# Tuning a minibinder against dynein light chain

The target is dynein light chain from Petrosaviidae, possibly a single domain of it.

Target sequence: MGTKGSQRLAVDGQRRRRSVSGTTIGAKQAAALLHVKVIAAEMAEFMQVHAFRSARRACAQQGDRFSTKQVASEIKKEFDKTYGPTWHCIVGTSFGSFVTHSRGCFLYFTMDNILIMLFMTRSHELLTS

Starting binder: MIKIKILGPSKDSVTISAEDEKGNAVQVNVVPEGDKVKALVFVQFENDKVKFKELEYPSDKPLTSEDLLKIAIKVAEEELEKANQ

Co-folded model of the target and the binder:
Amino acid sequence: MGTKGSQRLAVDGQRRRRSVSGTTIGAKQAAALLHVKVIAAEMAEFMQVHAFRSARRACAQQGDRFSTKQVASEIKKEFDKTYGPTWHCIVGTSFGSFVTHSRGCFLYFTMDNILIMLFMTRSHELLTS
Amino acid sequence: MIKIKILGPSKDSVTISAEDEKGNAVQVNVVPEGDKVKALVFVQFENDKVKFKELEYPSDKPLTSEDLLKIAIKVAEEELEKANQ
């Protein structure tokens, strides 16, 4: 069963900031490069990489006073914009949590000295079992 | 060649990720909703931005996990094919 008559997207991409042209970096590679430790993940690798980079950007945007609330807000806004509503983000140095989330839409990781939990919920997920 | 992974076990929904050799990737969440099945599609194009879309398919009877998986795979294949056009 061959690849159907696909044609290359003519992307003049320079995306990148990924390390090589046309090659997607894996979540383990990105975590190593960005000094991230993944605690738990139920999420496609490209979305995990996006989250790591979004977290780095949000932290780098902090001024002389670091705000975990601002970091959480920026990550959530980026994910809502990119992947649709409704994402939630918790950022802190120590917290307990127990959440219900959409399948494939949960990521929990450390970066520097902070814990970041990112997950999606949808009202339709209440239709049950 | 398309590489498919099933994400997280579930009785009443299916989520997969898929990648092609060019670096396009997709995640598809298939969730029953009343008399329809919704597919949440998260797509990353090769060297491009990511996108979200939501698709609906009619369903007039209960679907098994196997049925949902077949839908998820078909959607993933179609989206990766579009990414190459």
């Amino acid at each position: 069963m061959g690849t159907k008559g696909s044609q290359r997207l003519a992307v003049d991409g320079q995306r990148r900031r990924r390390s090589v042209s046309g090659t997607t970096i894996g979540a383990k590679q990105a975590a190593a490069l960005l000094h991230v430790k993944v605690i738990a993940a139920e999420m496609a690798e490209f979305m995990q990489v996006h989250a790591f980079r979004s977290a780095r950007r949000a932290c780098a945007q902090q001024g002389d006073r670091f705000s975990t609330k601002q970091v959480a807000s920026e990550i959530k806004k980026e994910f809502d914009k990119t992947y649709g509503p409704t994402w939630h983000c918790i950022v802190g140095t120590s917290f307990g949590s127990f959440v219900t989330h959409s399948r494939g839409c949960f990521l929990y990781f450390t970066m520097d000295n902070i814990l970041i939990m990112l997950f999606m919920t949808r009202s339709h997920e209440l239709l049950t079992s | 060649m398309i590489k498919i992974k099933i994400l997280g076990p579930s009785k009443d929904s299916v989520t997969i990720s898929a990648e092609d050799e060019k670096g396009n990737a997709v995640q598809v969440n298939v969730v029953p909703e009343g008399d329809k099945v919704k597919a949440l599609v998260f797509v990353q194009f090769e060297n491009d931005k990511v996108k979200f879309k939501e698709l609906e398919y009619p369903s007039d009877k209960p679907l098994t996990s196997e049925d949902l998986l077949k839908i998820a795979i078909k959607v993933a294949e179609e989206e990766l094919e579009k990414a190459n056009q």

All structures and outcomes described here are computed, and none has been measured in the laboratory.

## The binder's sheet and the target face around Phe46

Step 1 changes the binder's Thr15 to Ile, Glu46 to Gln and Glu54 to Ile, and comes out behind the starting design in the prediction. Thr15 rests against the target's Arg103, Glu54 forms a salt bridge with its Arg122, and Glu46 has no steady partner. Isoleucine cannot keep that charge pair, but the variant has no reliable pose to show which change matters. The starting design remains the template, the best design so far.

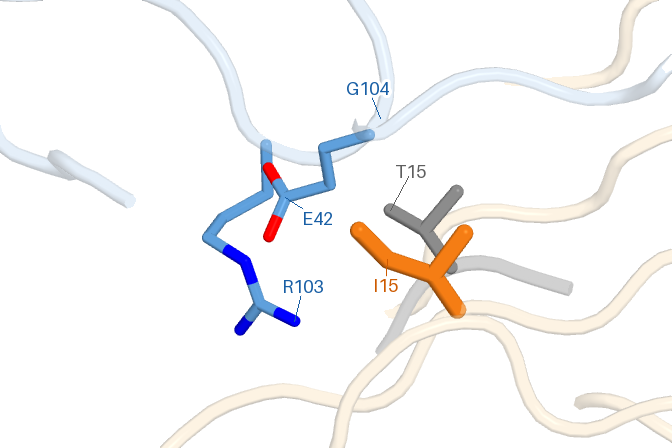
Thr15 to Ile near the target's Glu42, Arg103 and Gly104, with the old side chain gray, the new one orange and target residues blue. The close-ups each come from a single predicted structure, whose polar contacts are dashed; the text counts only contacts that most of the models share.

Step 2 takes Ser13 to Thr, Gln27 to Tyr and Phe52 to Tyr, and falls far behind in the prediction. In the template, Gln27 hydrogen-bonds to the backbone of the target's Ala44 and Gly104 and packs against its Met47. A rigid ring is unlikely to reproduce the amide's two links. Phe52 lies on the target's Tyr83 and Gly84, while Ser13 only grazes Arg103. The variant's own placement is uncertain.

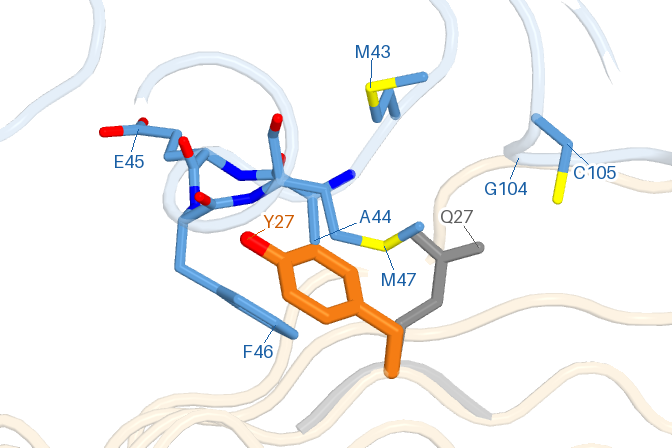
Gln27 to Tyr, laid onto the template's pose, beside the target's Ala44, Met47 and Gly104.

Step 3 combines Ser13 to Glu, Glu33 to His, Phe42 to Val and Gln44 to Val. It too comes out far behind in the prediction, with no dependable pose. The binder's Phe42 nestles among the target's Met47, Tyr83, Cys105 and Met120, a largely hydrophobic patch that valine is probably too short to fill. Gln44 also gives up the amide that bonds to the target's Arg18, and Glu33's bond to its His124 is put at risk.

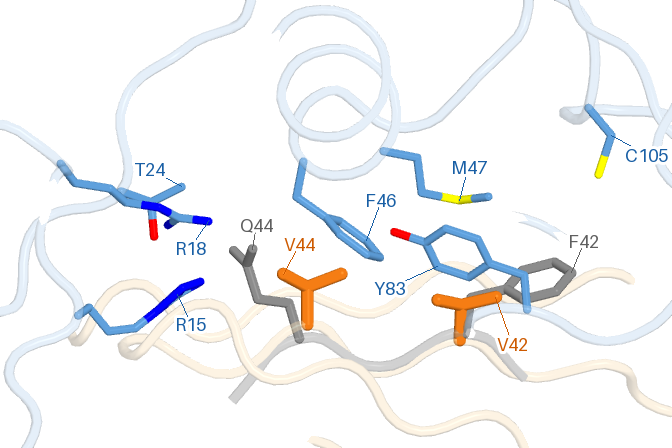
Phe42 to Val and Gln44 to Val, overlaid on the template's pose, with the target's Arg18, Phe46, Met47 and Tyr83.

With Val26 to Ser and Gln27 to His, step 4 lands far behind in the prediction. Val26 only brushes the target's Phe46, so suspicion falls on position 27, although no trustworthy pose confirms it. Histidine can form hydrogen bonds, but its ring presents them in a different geometry from glutamine's flexible amide.

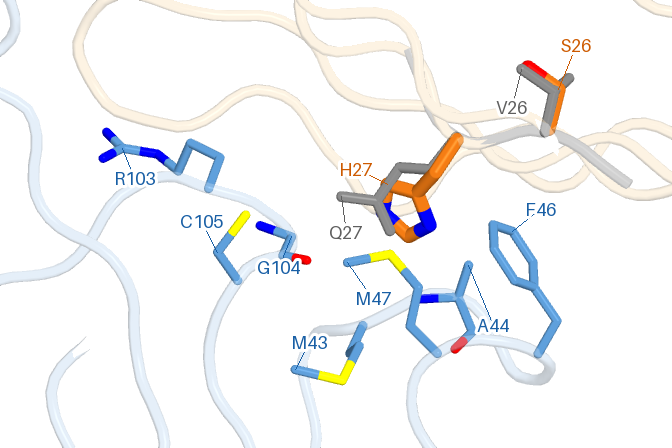
Gln27 to His and Val26 to Ser, placed on the template's pose, near the target's Ala44, Phe46 and Gly104.

Step 5 changes Leu40 to Asp, Phe42 to Val and Asn47 to Gln, and the prediction puts it far behind. Leu40 packs on the target's Arg122, and Asn47 has no lasting contact. Aspartate might seem a natural partner for arginine, but no convincing pose emerges to show such a pair. The loss of the Phe42 ring is again a plausible cause.

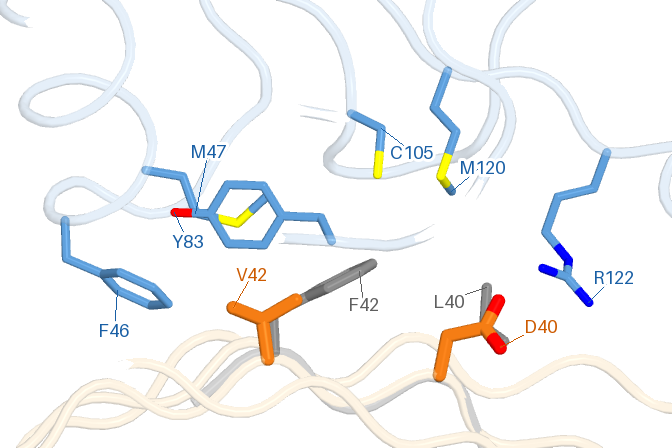
Phe42 to Val and Leu40 to Asp, set on the template's pose, with the target's Met47, Tyr83, Cys105 and Arg122.

## The edges of the interface and the binder's helix

Step 6 brings Lys38 to Arg, Val43 to Ile, Ala83 to Glu and Asn84 to Asp, and ends far behind in the prediction, without a settled pose. Lys38 sits near the target's Arg122, and arginine retains that like charge. Val43 hardly meets the target's Phe46, and the two helix positions have no steady partners. These contacts do not explain so large a drop.

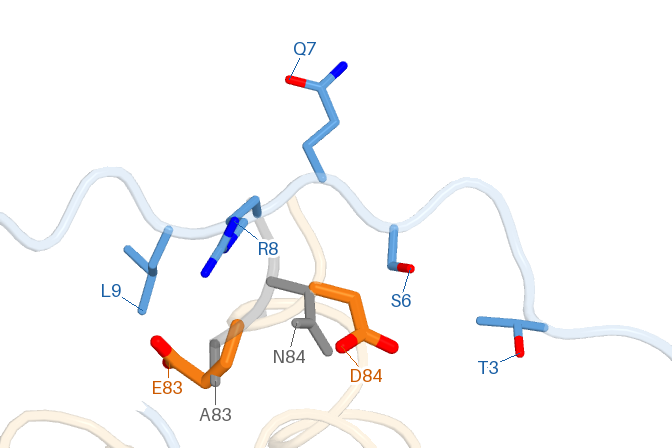
Asn84 to Asp and Ala83 to Glu, laid onto the template's pose, with the target's Ser6, Gln7 and Arg8.

In step 7, Ala25 to Phe, Asp48 to Glu and Asn84 to Trp come out far behind in the prediction. Only Ala25 has a steady contact in the template, packing on the target's Phe46. Two aromatic rings can stack well, but a gap that suits a methyl group may have no room for a second ring. With the pose unresolved, crowding remains an inference.

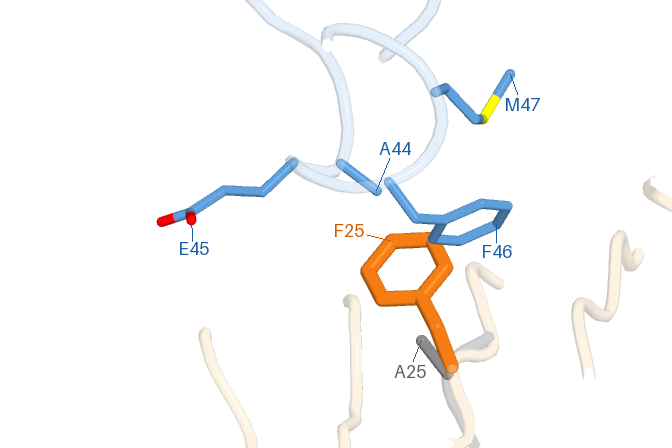
Ala25 to Phe, overlaid on the template's pose, beside the target's Phe46 and Met47.

Step 8 changes Gly8 to Lys, Gln27 to Tyr, Ala83 to Leu and Asn84 to Lys, and trails far behind in the prediction. Gly8 skims the target's Glu42, so lysine could in principle pair with it, but the variant finds no reliable placement. Tyrosine again removes the amide that grips the target's backbone, which may outweigh anything the other changes offer.

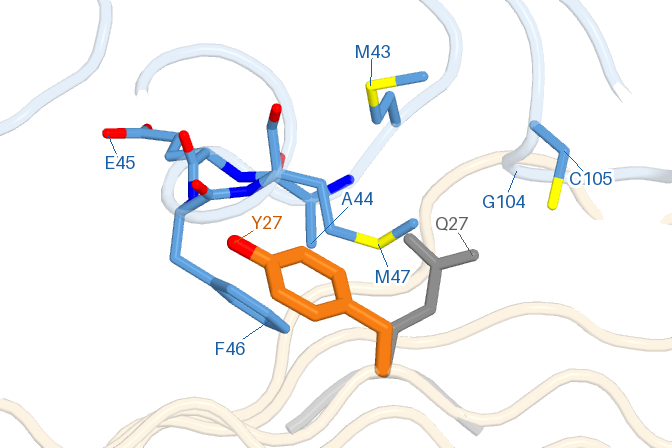
Gln27 to Tyr, placed on the template's pose, among the target's Ala44, Phe46, Met47 and Gly104.

Step 9 pairs Ala25 to Glu with Glu54 to Asn, and the result is far behind in the prediction. The first change puts a charge where a methyl group meets the target's Phe46; the second removes the charge that pairs with its Arg122. Either could be costly, and the uncertain pose cannot separate them.

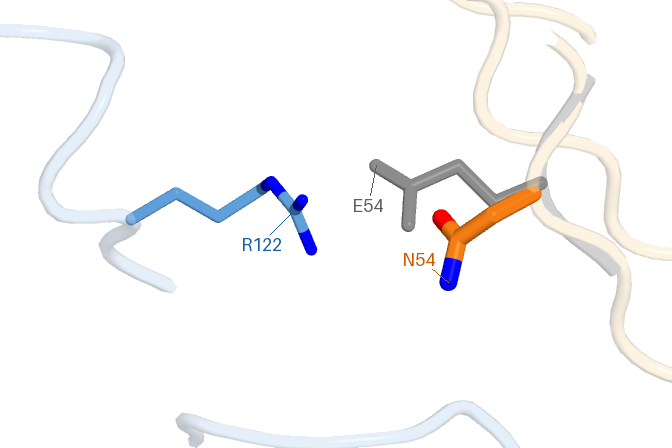
Glu54 to Asn, set on the template's pose, near the target's Arg122.

## The first two strands and the target's Arg103 loop

Step 10 changes Leu7 to Ile, Gly8 to Ser and Thr15 to Val, and comes out ahead in the prediction. The pose shifts. Leu7 packs on the target's Met43 and Gly104, whereas Ile7 lies along Glu42, Met43 and Ala44. Ser8 turns a glancing touch into hydrogen bonds with the target's Glu42 and Arg103. Val15 keeps the Arg103 contact and adds Gly104.

Elsewhere, the binder's Ser13 gains a hydrogen bond to Arg103, its Glu19 moves away from the like charge of the target's Glu45, and its Val50 loses contact with Tyr83. The new bonds and closer packing plausibly account for the gain, though no one change can claim it. All three carry forward in the new template.

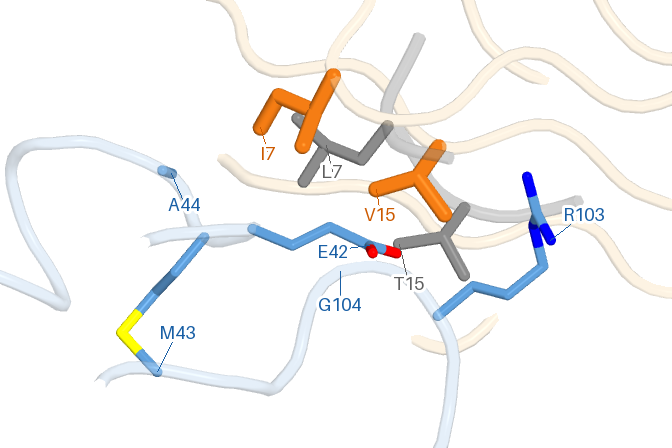
Leu7 to Ile and Thr15 to Val, with the target's Glu42, Met43, Ala44, Arg103 and Gly104.

## The middle of the sheet and the target's Met47 and Tyr83

Step 11 makes Phe42 to Val and Asp48 to Ser, and drops far behind the new template in the prediction, losing any clear pose. Asp48 has no steady partner, while Phe42 packs on the target's Met47 and Tyr83. Valine at 42 has now fared badly with three different sets of companions, which suggests that this patch needs a large side chain.

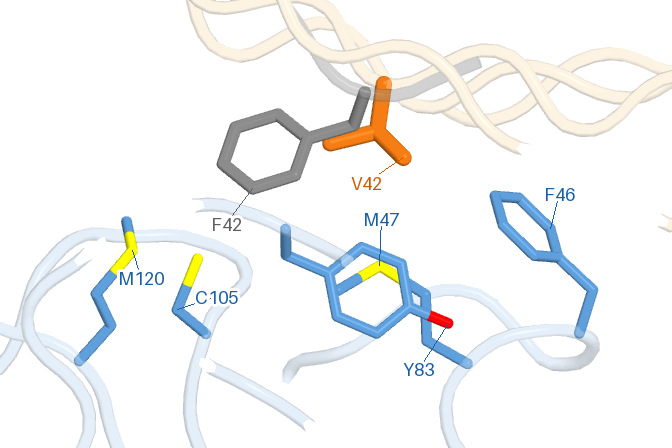
Phe42 to Val beside the target's Met47, Tyr83 and Cys105.

The prediction also places step 12, Gln27 to Tyr with Asp48 to Gly, far behind. In this template Gln27 still bonds to the backbone of the target's Ala44 and Gly104, and packs on Phe46 and Met47. No firm pose survives the changes. Glycine could loosen the binder's strand, but the lost amide is what this variant shares with steps 2, 4 and 8.

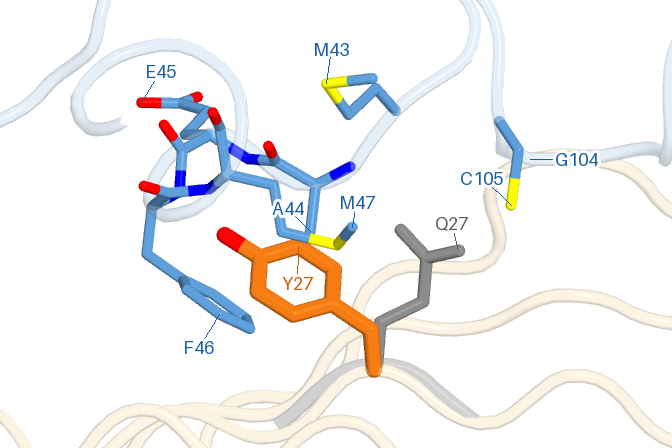
Gln27 to Tyr, laid onto the template's pose, with the target's Ala44, Phe46, Met47 and Gly104.

Step 13 changes Ser17 to Ile, Gly23 to Ser, Gln44 to Phe and Glu46 to Ala, and comes out far behind in the prediction. Ser17 packs on the target's Ala44 and Gln44 on its Phe46; Gly23 and Glu46 merely graze its Thr24 and Gly22, respectively. Bulkier side chains at 17 and 44 might hold the surfaces apart, but there is no dependable pose to check.

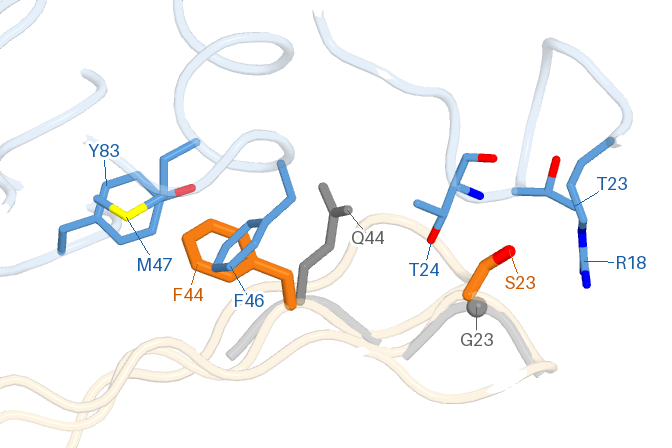
Gln44 to Phe and Gly23 to Ser, overlaid on the template's pose, near the target's Thr23, Thr24 and Phe46.

## The rim, from the target's Arg122 to its Arg103

Leu40 to Gln and Phe52 to Lys bring step 14 out ahead in the prediction. Leu40's packing on the target's Arg122 gives way to a light touch of Gln40 on Met120, and Lys52 only skims the Tyr83 and Gly84 that Phe52 covers. The binder's Val50 regains Tyr83, its Lys38 is no longer near the like-charged Arg122, and its Ile7 loses Ala44. Eased repulsion may help, and polar side chains may suit an exposed rim, but the contacts explain the gain only in part. Both changes enter the template.

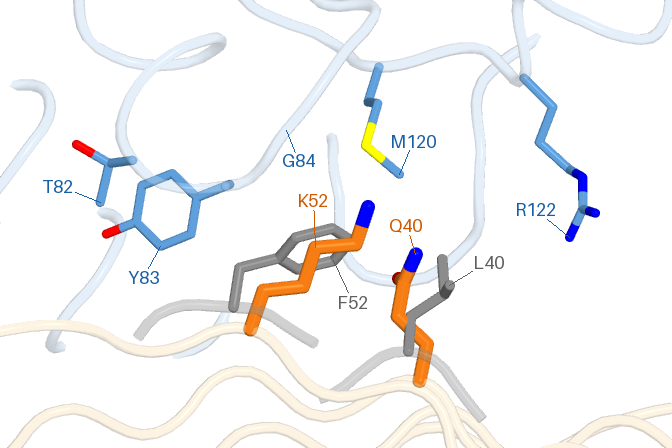
Phe52 to Lys and Leu40 to Gln, with the target's Tyr83, Gly84, Met120 and Arg122.

Step 15, Ala25 to Val with Gln40 to Lys, finishes far behind in the prediction and has no assured pose. Valine adds branching where alanine meets the target's Phe46. Lysine replaces a residue that scarcely touches the target's Met120 and may bring positive charge near its Arg122. Crowding or repulsion could be responsible.

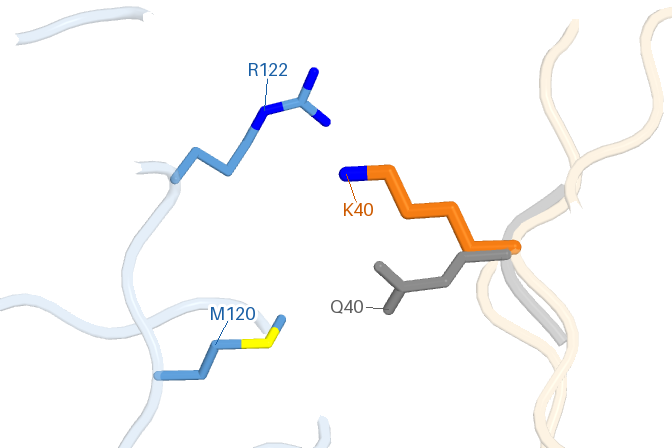
Gln40 to Lys, placed on the template's pose, near the target's Met120 and Arg122.

Step 16 changes Asp12 to Tyr, Lys22 to Asn, Asn29 to Ala and Tyr57 to Phe, and comes out ahead in the prediction. Positions 12, 22 and 57 have no steady target contact before or after. Asn29 by now only grazes the target's Arg103, whereas Ala29 packs against it, perhaps because a smaller side chain allows a closer approach. The pose shifts: the binder's Ile7 recovers the target's Ala44, and its Ser10 loses a hydrogen bond to Arg103. The four changes share the credit and are all kept.

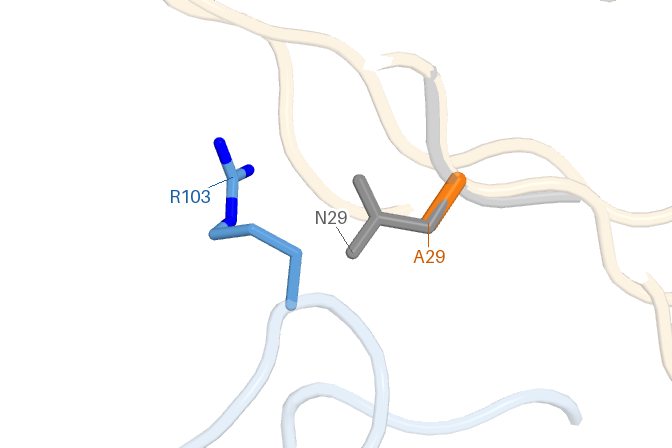
Asn29 to Ala beside the target's Arg103, with the old binder laid onto the new pose.

## The whole interface

The design from step 16 is the best overall. It comes out far ahead of the start in the prediction, with a confidently modelled interface.

Final binder: MIKIKIISPSKYSVVISAEDENGNAVQVAVVPEGDKVKAQVFVQFENDKVKKKELEFPSDKPLTSEDLLKIAIKVAEEELEKANQ

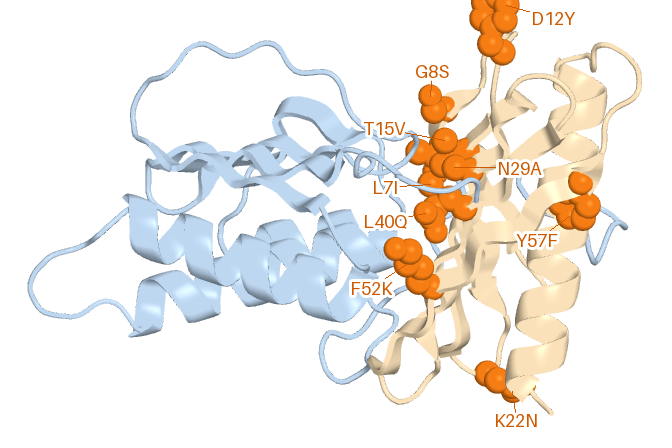
The final complex, with the target pale blue, the binder pale orange and the side chains that differ from the start as orange spheres.

The predictions favor a sheet anchored by the binder's Gln27, whose amide bonds to the backbone of the target's Ala44 and Gly104, and by Phe42, whose ring packs on the target's Met47, Tyr83 and Cys105. Beside them, Ala25 and Gln44 meet the target's Phe46, and Val50 covers its Thr82 and Tyr83.

Along the target's Glu42 to Glu45 stretch and Arg103 loop, they favor compact side chains: hydrophobic Ile7, Val15 and Ala29 for packing, Ser8 and Ser13 for hydrogen bonds, and Ser17 against Ala44. The binder's Lys5 supplies a salt bridge to the target's Glu45, although Glu19 again sits near that like charge. At the rim, polar Gln40 and Lys52 are accepted.

The predictions argue against a ring at binder position 27, valine at 42, and anything larger than alanine at 25. None of these was tested alone, so each warning rests on a recurring pattern across variants.